# Minibinder edits against a DUF3846 domain-containing protein from Paludisphaera

Target sequence: MGKKSIKRIVVLIVPVGGEPYPAEIKDGCDGWQEAIGSRSFDMVGVGPGVFIVCADDYHGLDDRPNGCGLYGPYFFVKVDANGHSRSLTEAQLEKCRRYWEARRHVAPPTPAEIDGSGKVFSFSLGSPEHDAYVRARRREAEDRRRFWESL

Starting binder: SDEEREALRYLKEKVSEVAADFYQSVRASGKKYSDEELERLFLERLALGIRFNPRMGMYAARMKDNPEFQEYLDKAQDDAIRRLREDEEAAAQ

The predicted pose of the binder on its target:
């Protein structure tokens, strides 16, 4: 039985120092790693089923601020309820572009700020520090979703 | 497939981190919990991990019916709870 062809999906690429553009990329870790120039990636939720895929390790590869609070190149992608990536529609591409335009000057946290956060689930259950972290993360996520809905 | 293997590898790593955090949090609390409460607290920690790590959430959704993932989850939870009970028993002696 032969291997299926690699699925390609339409995403919105945000290069460092340039305008976002739609592109077809290979769906899967290899295609995603190529698109962001990093073997380790992270995801940030920006709307229902819409995420940014970005480099996980700002220390070693790309430390250039690139808007949306992120370093280096990244892209927007759709992920369905079963965790499978899908092409962004034309409407979603436009909405992602508007999201980027509004946040293109948002600086990322500095390496010191990231390291100082303590990588977070190390706090004791029920401690004030743990509760504060959880509240801040929920607020940030809610603010991003509300912003997405306003676009 | 290679994608399923990577998803499973990533999920196992993150579940192990959740289990370790759960163990340390319960131990540090100094509180005694029933087995039912410990199972609930483990699931709450897992849910936080998924909520605050969209990559973990994506893979968990993709692998939700995968028996190896489910077995790993069950083992990680059971091992953490067993270790807490062993600590309690050792402290009582």
């Amino acid at each position: 039985m032969g291997k299926k062809s690699i699925k390609r999906i339409v995403v919105l690429i945000v290069p460092v120092g340039g305008e976002p553009y739609p592109a077809e990329i290979k769906d899967g870790c290899d295609g995603w790693q190529e698109a962001i120039g990093s073997r380790s990636f992270d995801m940030v939720g920006v709307g229902p089923g819409v995420f940014i895929v970005c480099a996980d390790d700002y220390h070693g590869l790309d430390d250039r601020p690139n808007g949306c609070g992120l370093y280096g190149p990244y892209f927007f992608v759709k992920v369905d309820a079963n965790g499978h990536s899908r092409s962004l529609t034309e409407a979603q591409l436009e909405k992602c572009r508007r999201y980027w335009e509004a946040r293109r000057h948002v600086a990322p946290p500095t390496p010191a700020e990231i390291d100082g956060s303590g990588k977070v689930f190390s706090f004791s259950l029920g401690s004030p520090e743990h509760d504060a972290y959880v509240r801040a993360r929920r607020r940030e996520a809610e603010d991003r979703r509300r912003f997405w809905e306003s676009l | 497939s290679d994608e399923e293997r990577e998803a499973l590898r990533y999920l196992k790593e993150k579940v192990s981190e959740v289990a370790a955090d759960f163990y340390q949090s319960v131990r540090a609390s100094g509180k005694k919990y029933s087995d039912e409460e410990l199972e609930r607290l483990f699931l709450e920690r897992l849910a936080l991990g998924i909520r605050f790590n969209p990559r973990m959430g994506m893979y968990a959704a993709r692998m939700k019916d995968n028996p190896e993932f489910q077995e790993y989850l069950d083992k990680a939870q059971d091992d953490a709870i067993r270790r807490l009970r062993e600590d309690e028993e050792a402290a009582a002696q």

All structures and binding effects described here are computed predictions, not measurements.

## E to T at position 3, M to L at position 58

The predicted effect of these edits on binding is strongly negative, relative to the template (the best design so far, here the starting binder). The template's E3 hydrogen-bonds to the backbone of target C29, and its M58 lies against target W32, M43, V79 and G83. The edited binder has no reliable pose. Branched leucine may fit that mostly hydrophobic patch less well than flexible methionine.

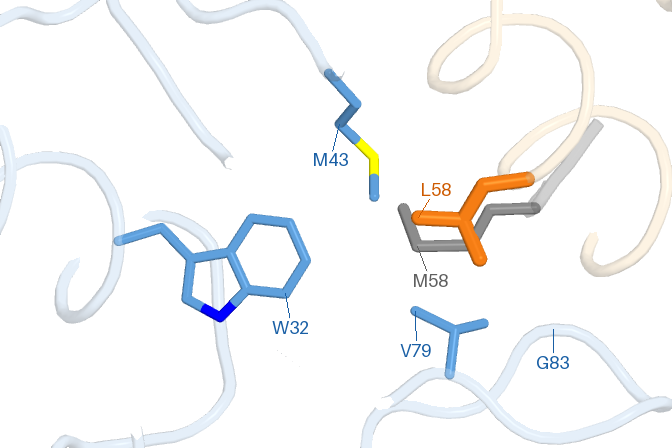
M to L at position 58 near target W32, M43, V79 and G83, with the old side chain gray, the new one orange and target residues blue. Throughout, dashed lines are the polar contacts of just the one model drawn; the text goes by what most predictions agree on, which may be fewer bonds.

## E to Q at position 3, M to A at position 58

This design's predicted binding falls far below the template's, and its placement is uncertain. Glutamine removes the charge beside target G28 and C29, while alanine gives up most of the side chain that covers target W32 and V79. Either could contribute.

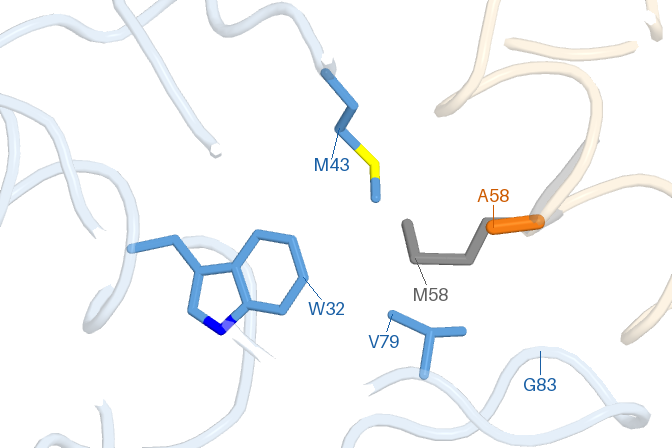
M to A at position 58, laid onto the template's pose, with target W32, M43, V79 and G83.

## D to F at position 21, R to T at position 55

This design may well bind far less tightly than the template, and no dependable pose is predicted. Binder D21 originally touches target F121, while R55 rests on target F41 and M43 and hydrogen-bonds to the F41 backbone. Threonine probably lacks the reach for both jobs.

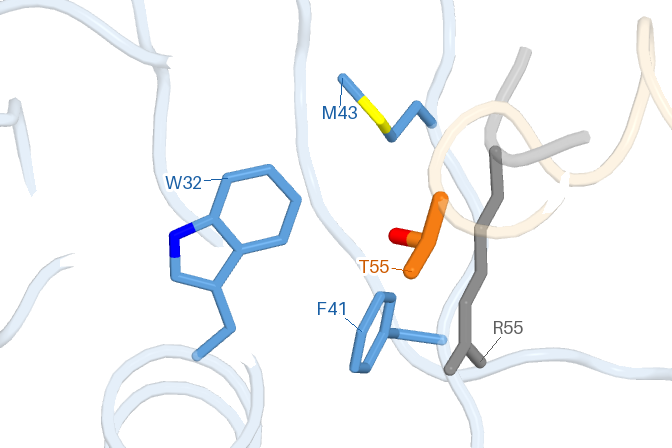
R to T at position 55, with target W32, F41 and M43.

## D to K at position 21, A to V at position 61

The computed effect on binding is strongly negative, leaving no trustworthy pose. Lysine reverses the charge next to target F121, and valine adds bulk where helix 3's small A61 meets target N82. Crowding is plausible but unconfirmed.

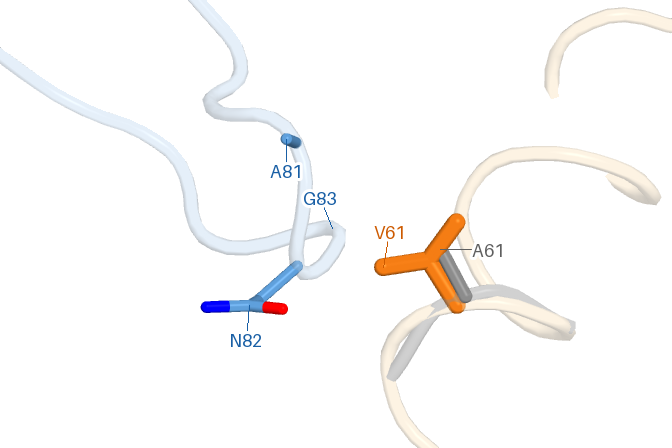
A to V at position 61, laid onto the template's pose, with target A81, N82 and G83.

## L to M at position 41, A to G at position 61

In the prediction, this design underperforms the template by a wide margin and has no well-defined placement. Methionine preserves the hydrophobic character that binder L41 offers target L125. Glycine removes the methyl group touching target N82 and tends to destabilize helices, making it the likelier cause.

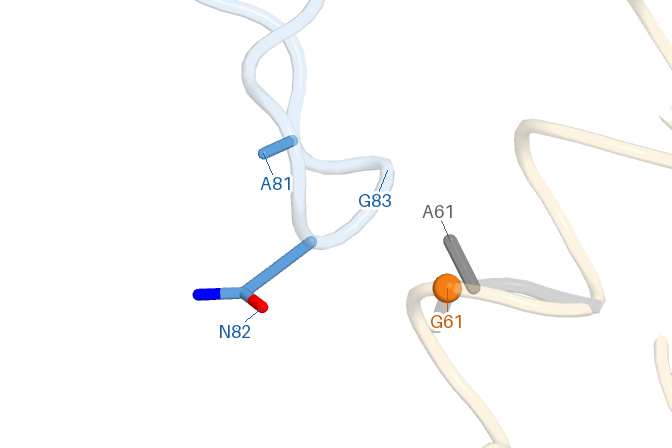
A to G at position 61, with target A81, N82 and G83.

## E to N at position 3, R to Y at position 55

This design is expected to bind much less tightly than the template, and its pose is unresolved. Asparagine shortens and neutralizes the side chain beside target C29. Tyrosine puts a rigid ring where flexible arginine reaches the backbone of target F41, and may be unable to reproduce that hydrogen bond.

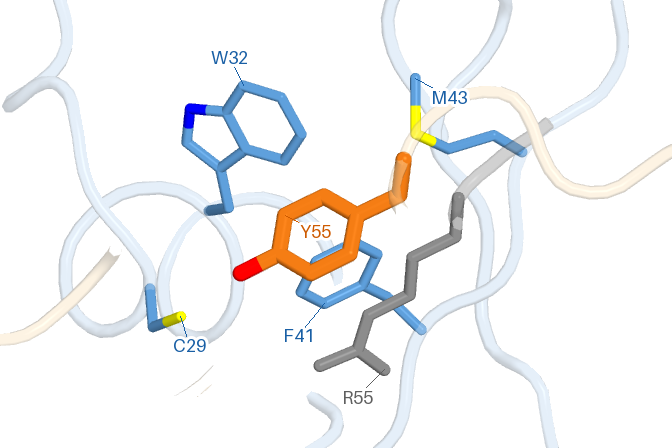
R to Y at position 55, laid onto the template's pose, with target C29, W32, F41 and M43.

## E to D at position 3, E to K at position 6

The modelled effect on binding is strongly negative. Both of the template's helix 1 glutamates contact target C29, and the edited binder cannot be placed reliably. Aspartate keeps its charge, whereas lysine reverses it. C29 lies near the start of a target helix, where negative charge is generally better suited.

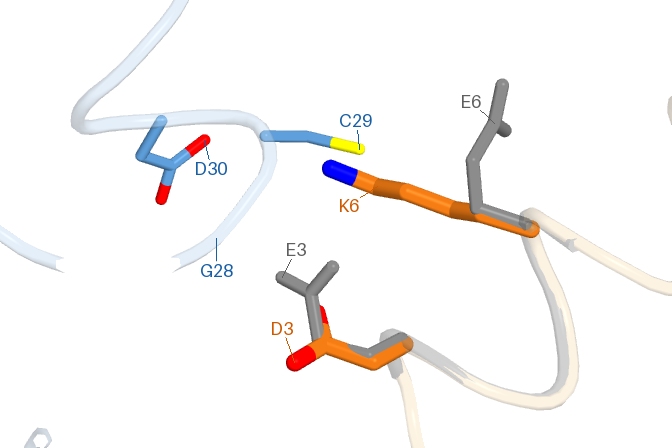
E to D at position 3 and E to K at position 6, laid onto the template's pose, with target G28, C29 and D30.

## E to D at position 3, D to A at position 87

This design outperforms the template in predicted binding, and both edits carry forward. Binder D3 keeps glutamate's contact with target G28 and its hydrogen bond to the C29 backbone. Position 87, in helix 4, has no persistent target contact before or after, so the contacts do not explain the gain. With aspartate tolerated here, the lysine becomes the main suspect in the previous design.

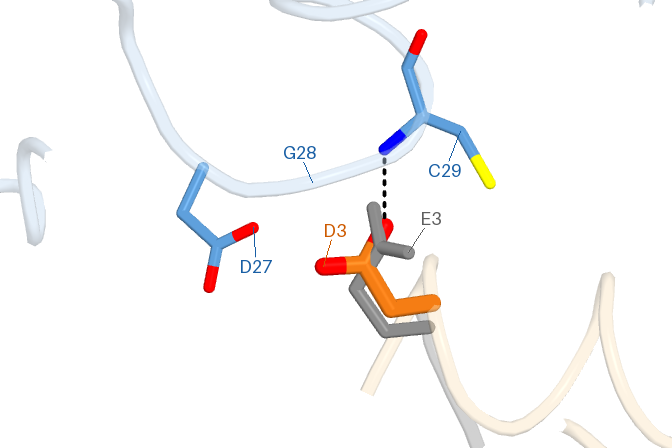
E to D at position 3, with target D27, G28 and C29.

## P to V at position 54, A to G at position 61

This design may well bind much less tightly than the new template, according to the prediction. In helix 3, V54 keeps proline's contacts with target M43 and F51 but loses V44, and G61 only grazes target N82. Both edits thin the packing and replace residues that restrain the backbone, which may loosen this helix.

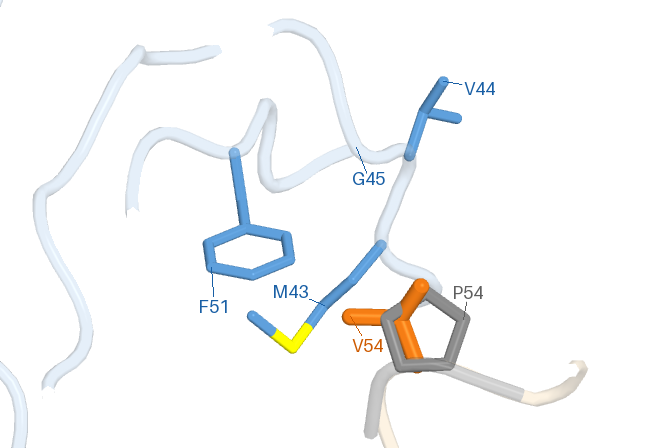
P to V at position 54, with target M43, V44, G45 and F51.

## R to F at position 45, R to E at position 51

The predicted effect on binding is positive, and this design becomes the template. In helix 2, binder R51 sits near the like charge of target R138, whereas E51 packs against it and forms a salt bridge. F45 gives up arginine's packing and hydrogen bond with target F121 but offers a hydrophobic ring to L125. Target L125 also gains a backbone hydrogen bond with binder S25 and a contact with binder Y33. Turning repulsion into attraction is a plausible cause, though neither edit is tested alone.

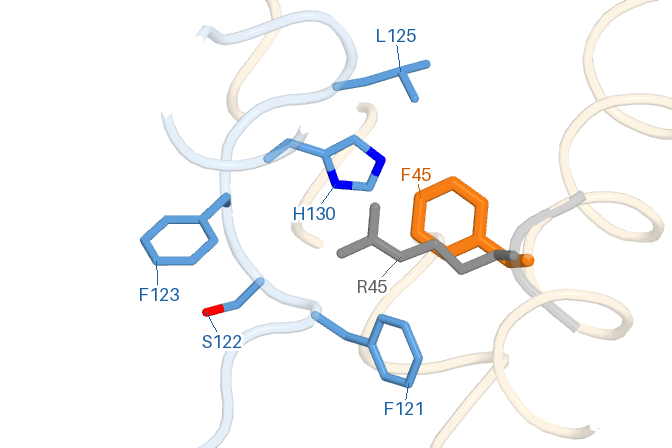
R to F at position 45, with target F121, F123, L125 and H130.

## S to T at position 29, R to W at position 55

This design's computed binding badly trails the template's. Binder T29 touches target L125 but loses serine's backbone hydrogen bond to S124. W55 keeps target F41 and M43 and adds W32, yet loses the hydrogen bond to the F41 backbone. Binder Y33 and F52 also disengage from target L125 and R138, respectively. Extra hydrophobic contact seems a poor trade for these losses.

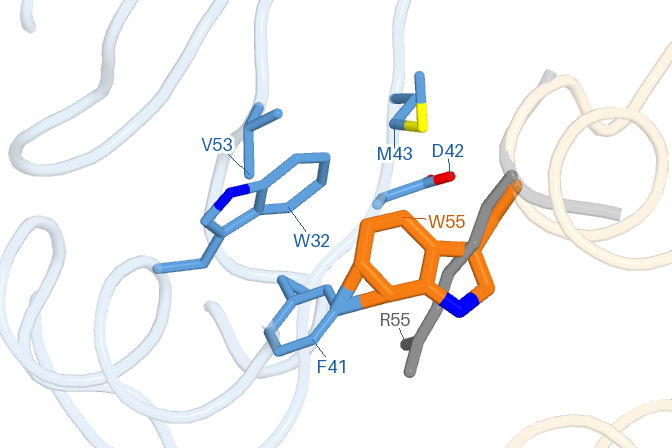
R to W at position 55, with target W32, F41 and M43.

## S to W at position 29, R to Y at position 55

This design is predicted to bind far less tightly than the template, with no credible pose. Tryptophan may crowd the target loop at S124, which binder S29 approaches closely. Every replacement of R55 accompanies a large predicted loss, though always alongside another edit.

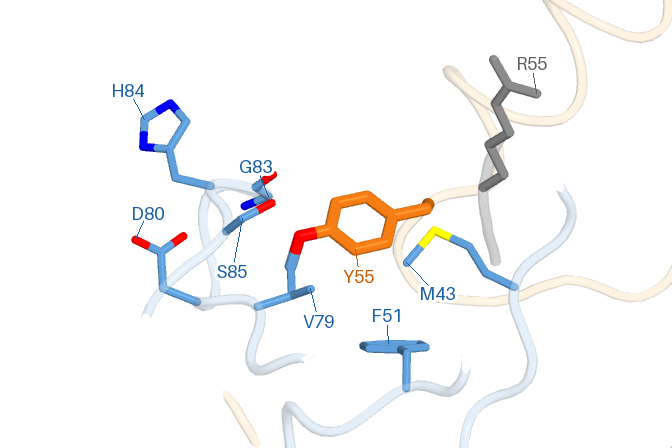
R to Y at position 55, with target M43, F51, V79 and H84.

## M to F at position 58, R to L at position 62

The expected effect on binding is strongly negative. Binder F58 touches the same target residues as methionine. L62, however, only brushes target N82, G83 and H84, losing R62's hydrogen bonds to the N82 and G83 backbones. Binder F52 loses target R138, while D3 and Y59 gain packing on target C29 and F41. The rigid ring may shift helix 3 as leucine weakens its polar anchor.

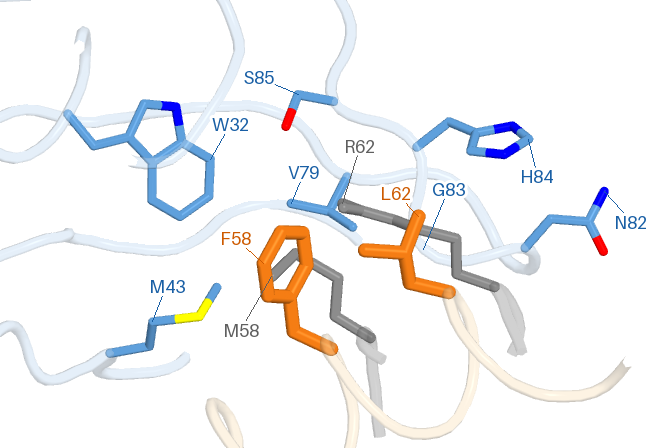
M to F at position 58 and R to L at position 62, with target W32, M43, V79, N82, G83 and H84.

## S to T at position 25, F to M at position 52

This design's predicted binding parallels the template's, and neither edit is kept. Binder T25 loses serine's hydrogen bonds to the backbones of target F123 and L125. M52 retains packing on target V134 and R137 and adds F121, but loses Y133, R138 and the hydrogen bond to R137. Binder A28, Y33 and L41 also lose packing on the target's S124–L125 segment. The contacts do not explain why the outcome holds steady.

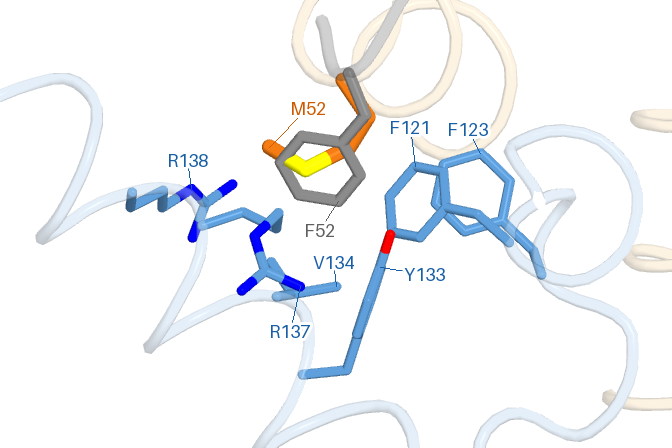
F to M at position 52, with target F121, Y133, V134, R137 and R138.

## Y to L at position 33, L to M at position 41

This design may well bind as tightly as the template in the prediction, and the template stays. Binder L33, in a loop, scarcely reaches target L125, but M41 maintains contact and S29 gains it. Methionine's tolerance here points further toward glycine 61 as the problem in their earlier pairing.

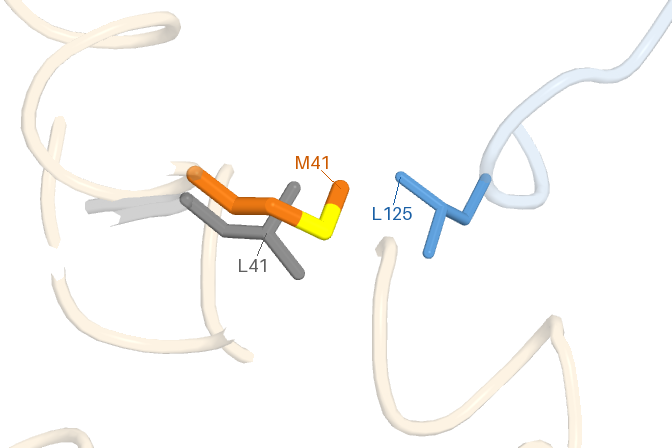
L to M at position 41, with target L125.

## D to E at position 3, R to L at position 62

The computed effect on binding is negative. Binder E3 still touches target G28 but lacks the hydrogen bond to C29. L62 keeps the backbone-to-backbone bond with target N82, but loses the G83 hydrogen bond and the packing on G83 and H84. Binder S25 gains packing on target L125, apparently too little to compensate. The milder loss suggests that F58 contributes to the earlier, larger one involving L62.

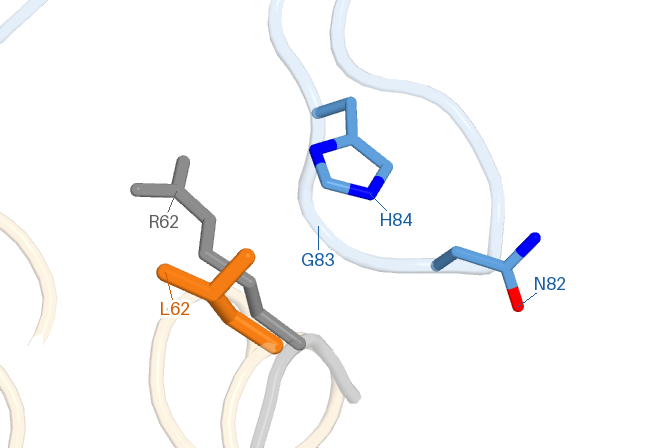
R to L at position 62, with target N82, G83 and H84.

## L to I at position 41, L to N at position 48

This design roughly matches the template in predicted binding and is not carried forward. Binder I41 still meets target L125. N48 trades leucine's packing on target F121 and V134 for a hydrogen bond to R138, while binder S25 and P54 gain packing on target L125 and V44. The gains and losses may offset each other.

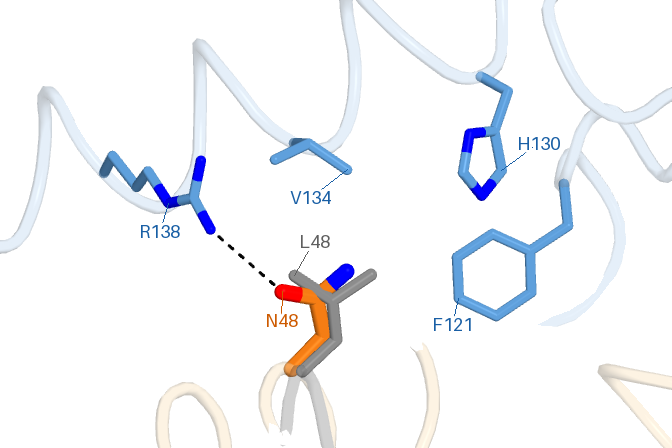
L to N at position 48, with target F121, V134 and R138.

## D to S at position 21, M to F at position 58

This design is expected to bind much less tightly than the template. Binder S21 keeps contact with target F121 and adds a hydrogen bond to its backbone. F58 retains target M43, V79 and G83 but loses W32, and binder Y33 loses target L125. Both F58 designs fare poorly, suggesting that the ring fits badly, although losing D21 may also matter.

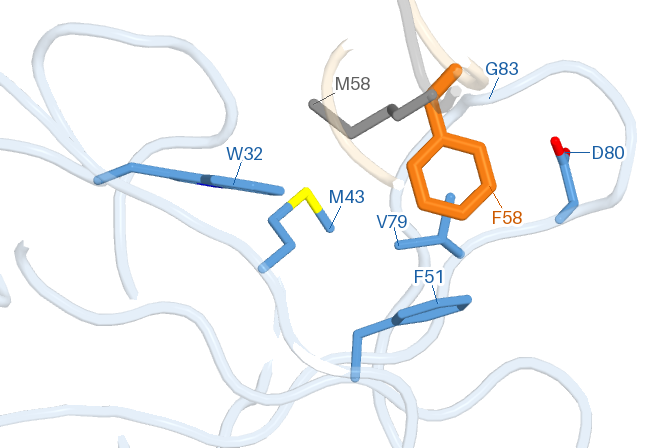
M to F at position 58, with target W32, M43, V79 and G83.

## Final design

The best design carries E to D at position 3, R to F at position 45, R to E at position 51 and D to A at position 87. Its predicted binding is far better than the starting binder's, and its interface is modelled with confidence.

Final sequence: SDDEREALRYLKEKVSEVAADFYQSVRASGKKYSDEELERLFLEFLALGIEFNPRMGMYAARMKDNPEFQEYLDKAQDDAIRRLREAEEAAAQ

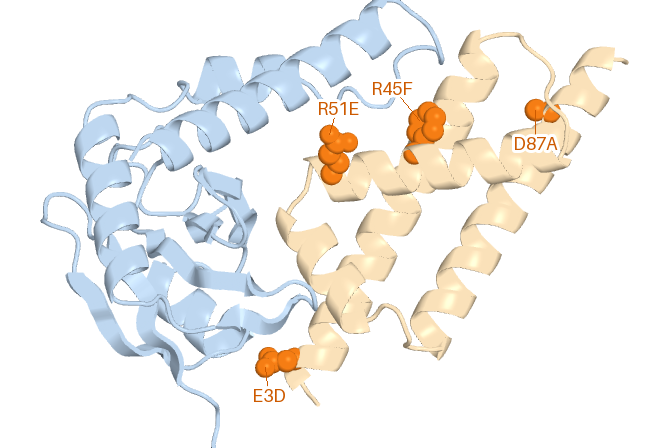
The whole final complex, with the target pale blue, the binder pale orange and side chains that differ from the start as orange spheres.

## What the predictions favor

Since every design changes a pair of residues, these preferences are inferences. Binder helix 3 appears least tolerant. The predictions favor flexible, hydrophobic M58 against target W32, M43 and V79, with P54 on target M43 and F51 and small A61 beside target N82. Long, hydrogen-bonding R55 and R62 suit the target backbone at F41 and G83.

Elsewhere, the predictions favor acidic D3 and E6 near target C29, retaining D21 beside target F121, small S29 beside target S124, and E51 opposite target R138. Target L125 suits hydrophobic partners: F45, and leucine, methionine or isoleucine at binder position 41. Binder positions 25, 33, 48 and 52 tolerate the substitutions tried.

The predictions argue against positive charge at binder positions 6 and 51, aromatic rings at 55 and 58, smaller or branched residues at 58, glycine or valine at 61, and giving up hydrogen bonds to the target backbone at 55 and 62.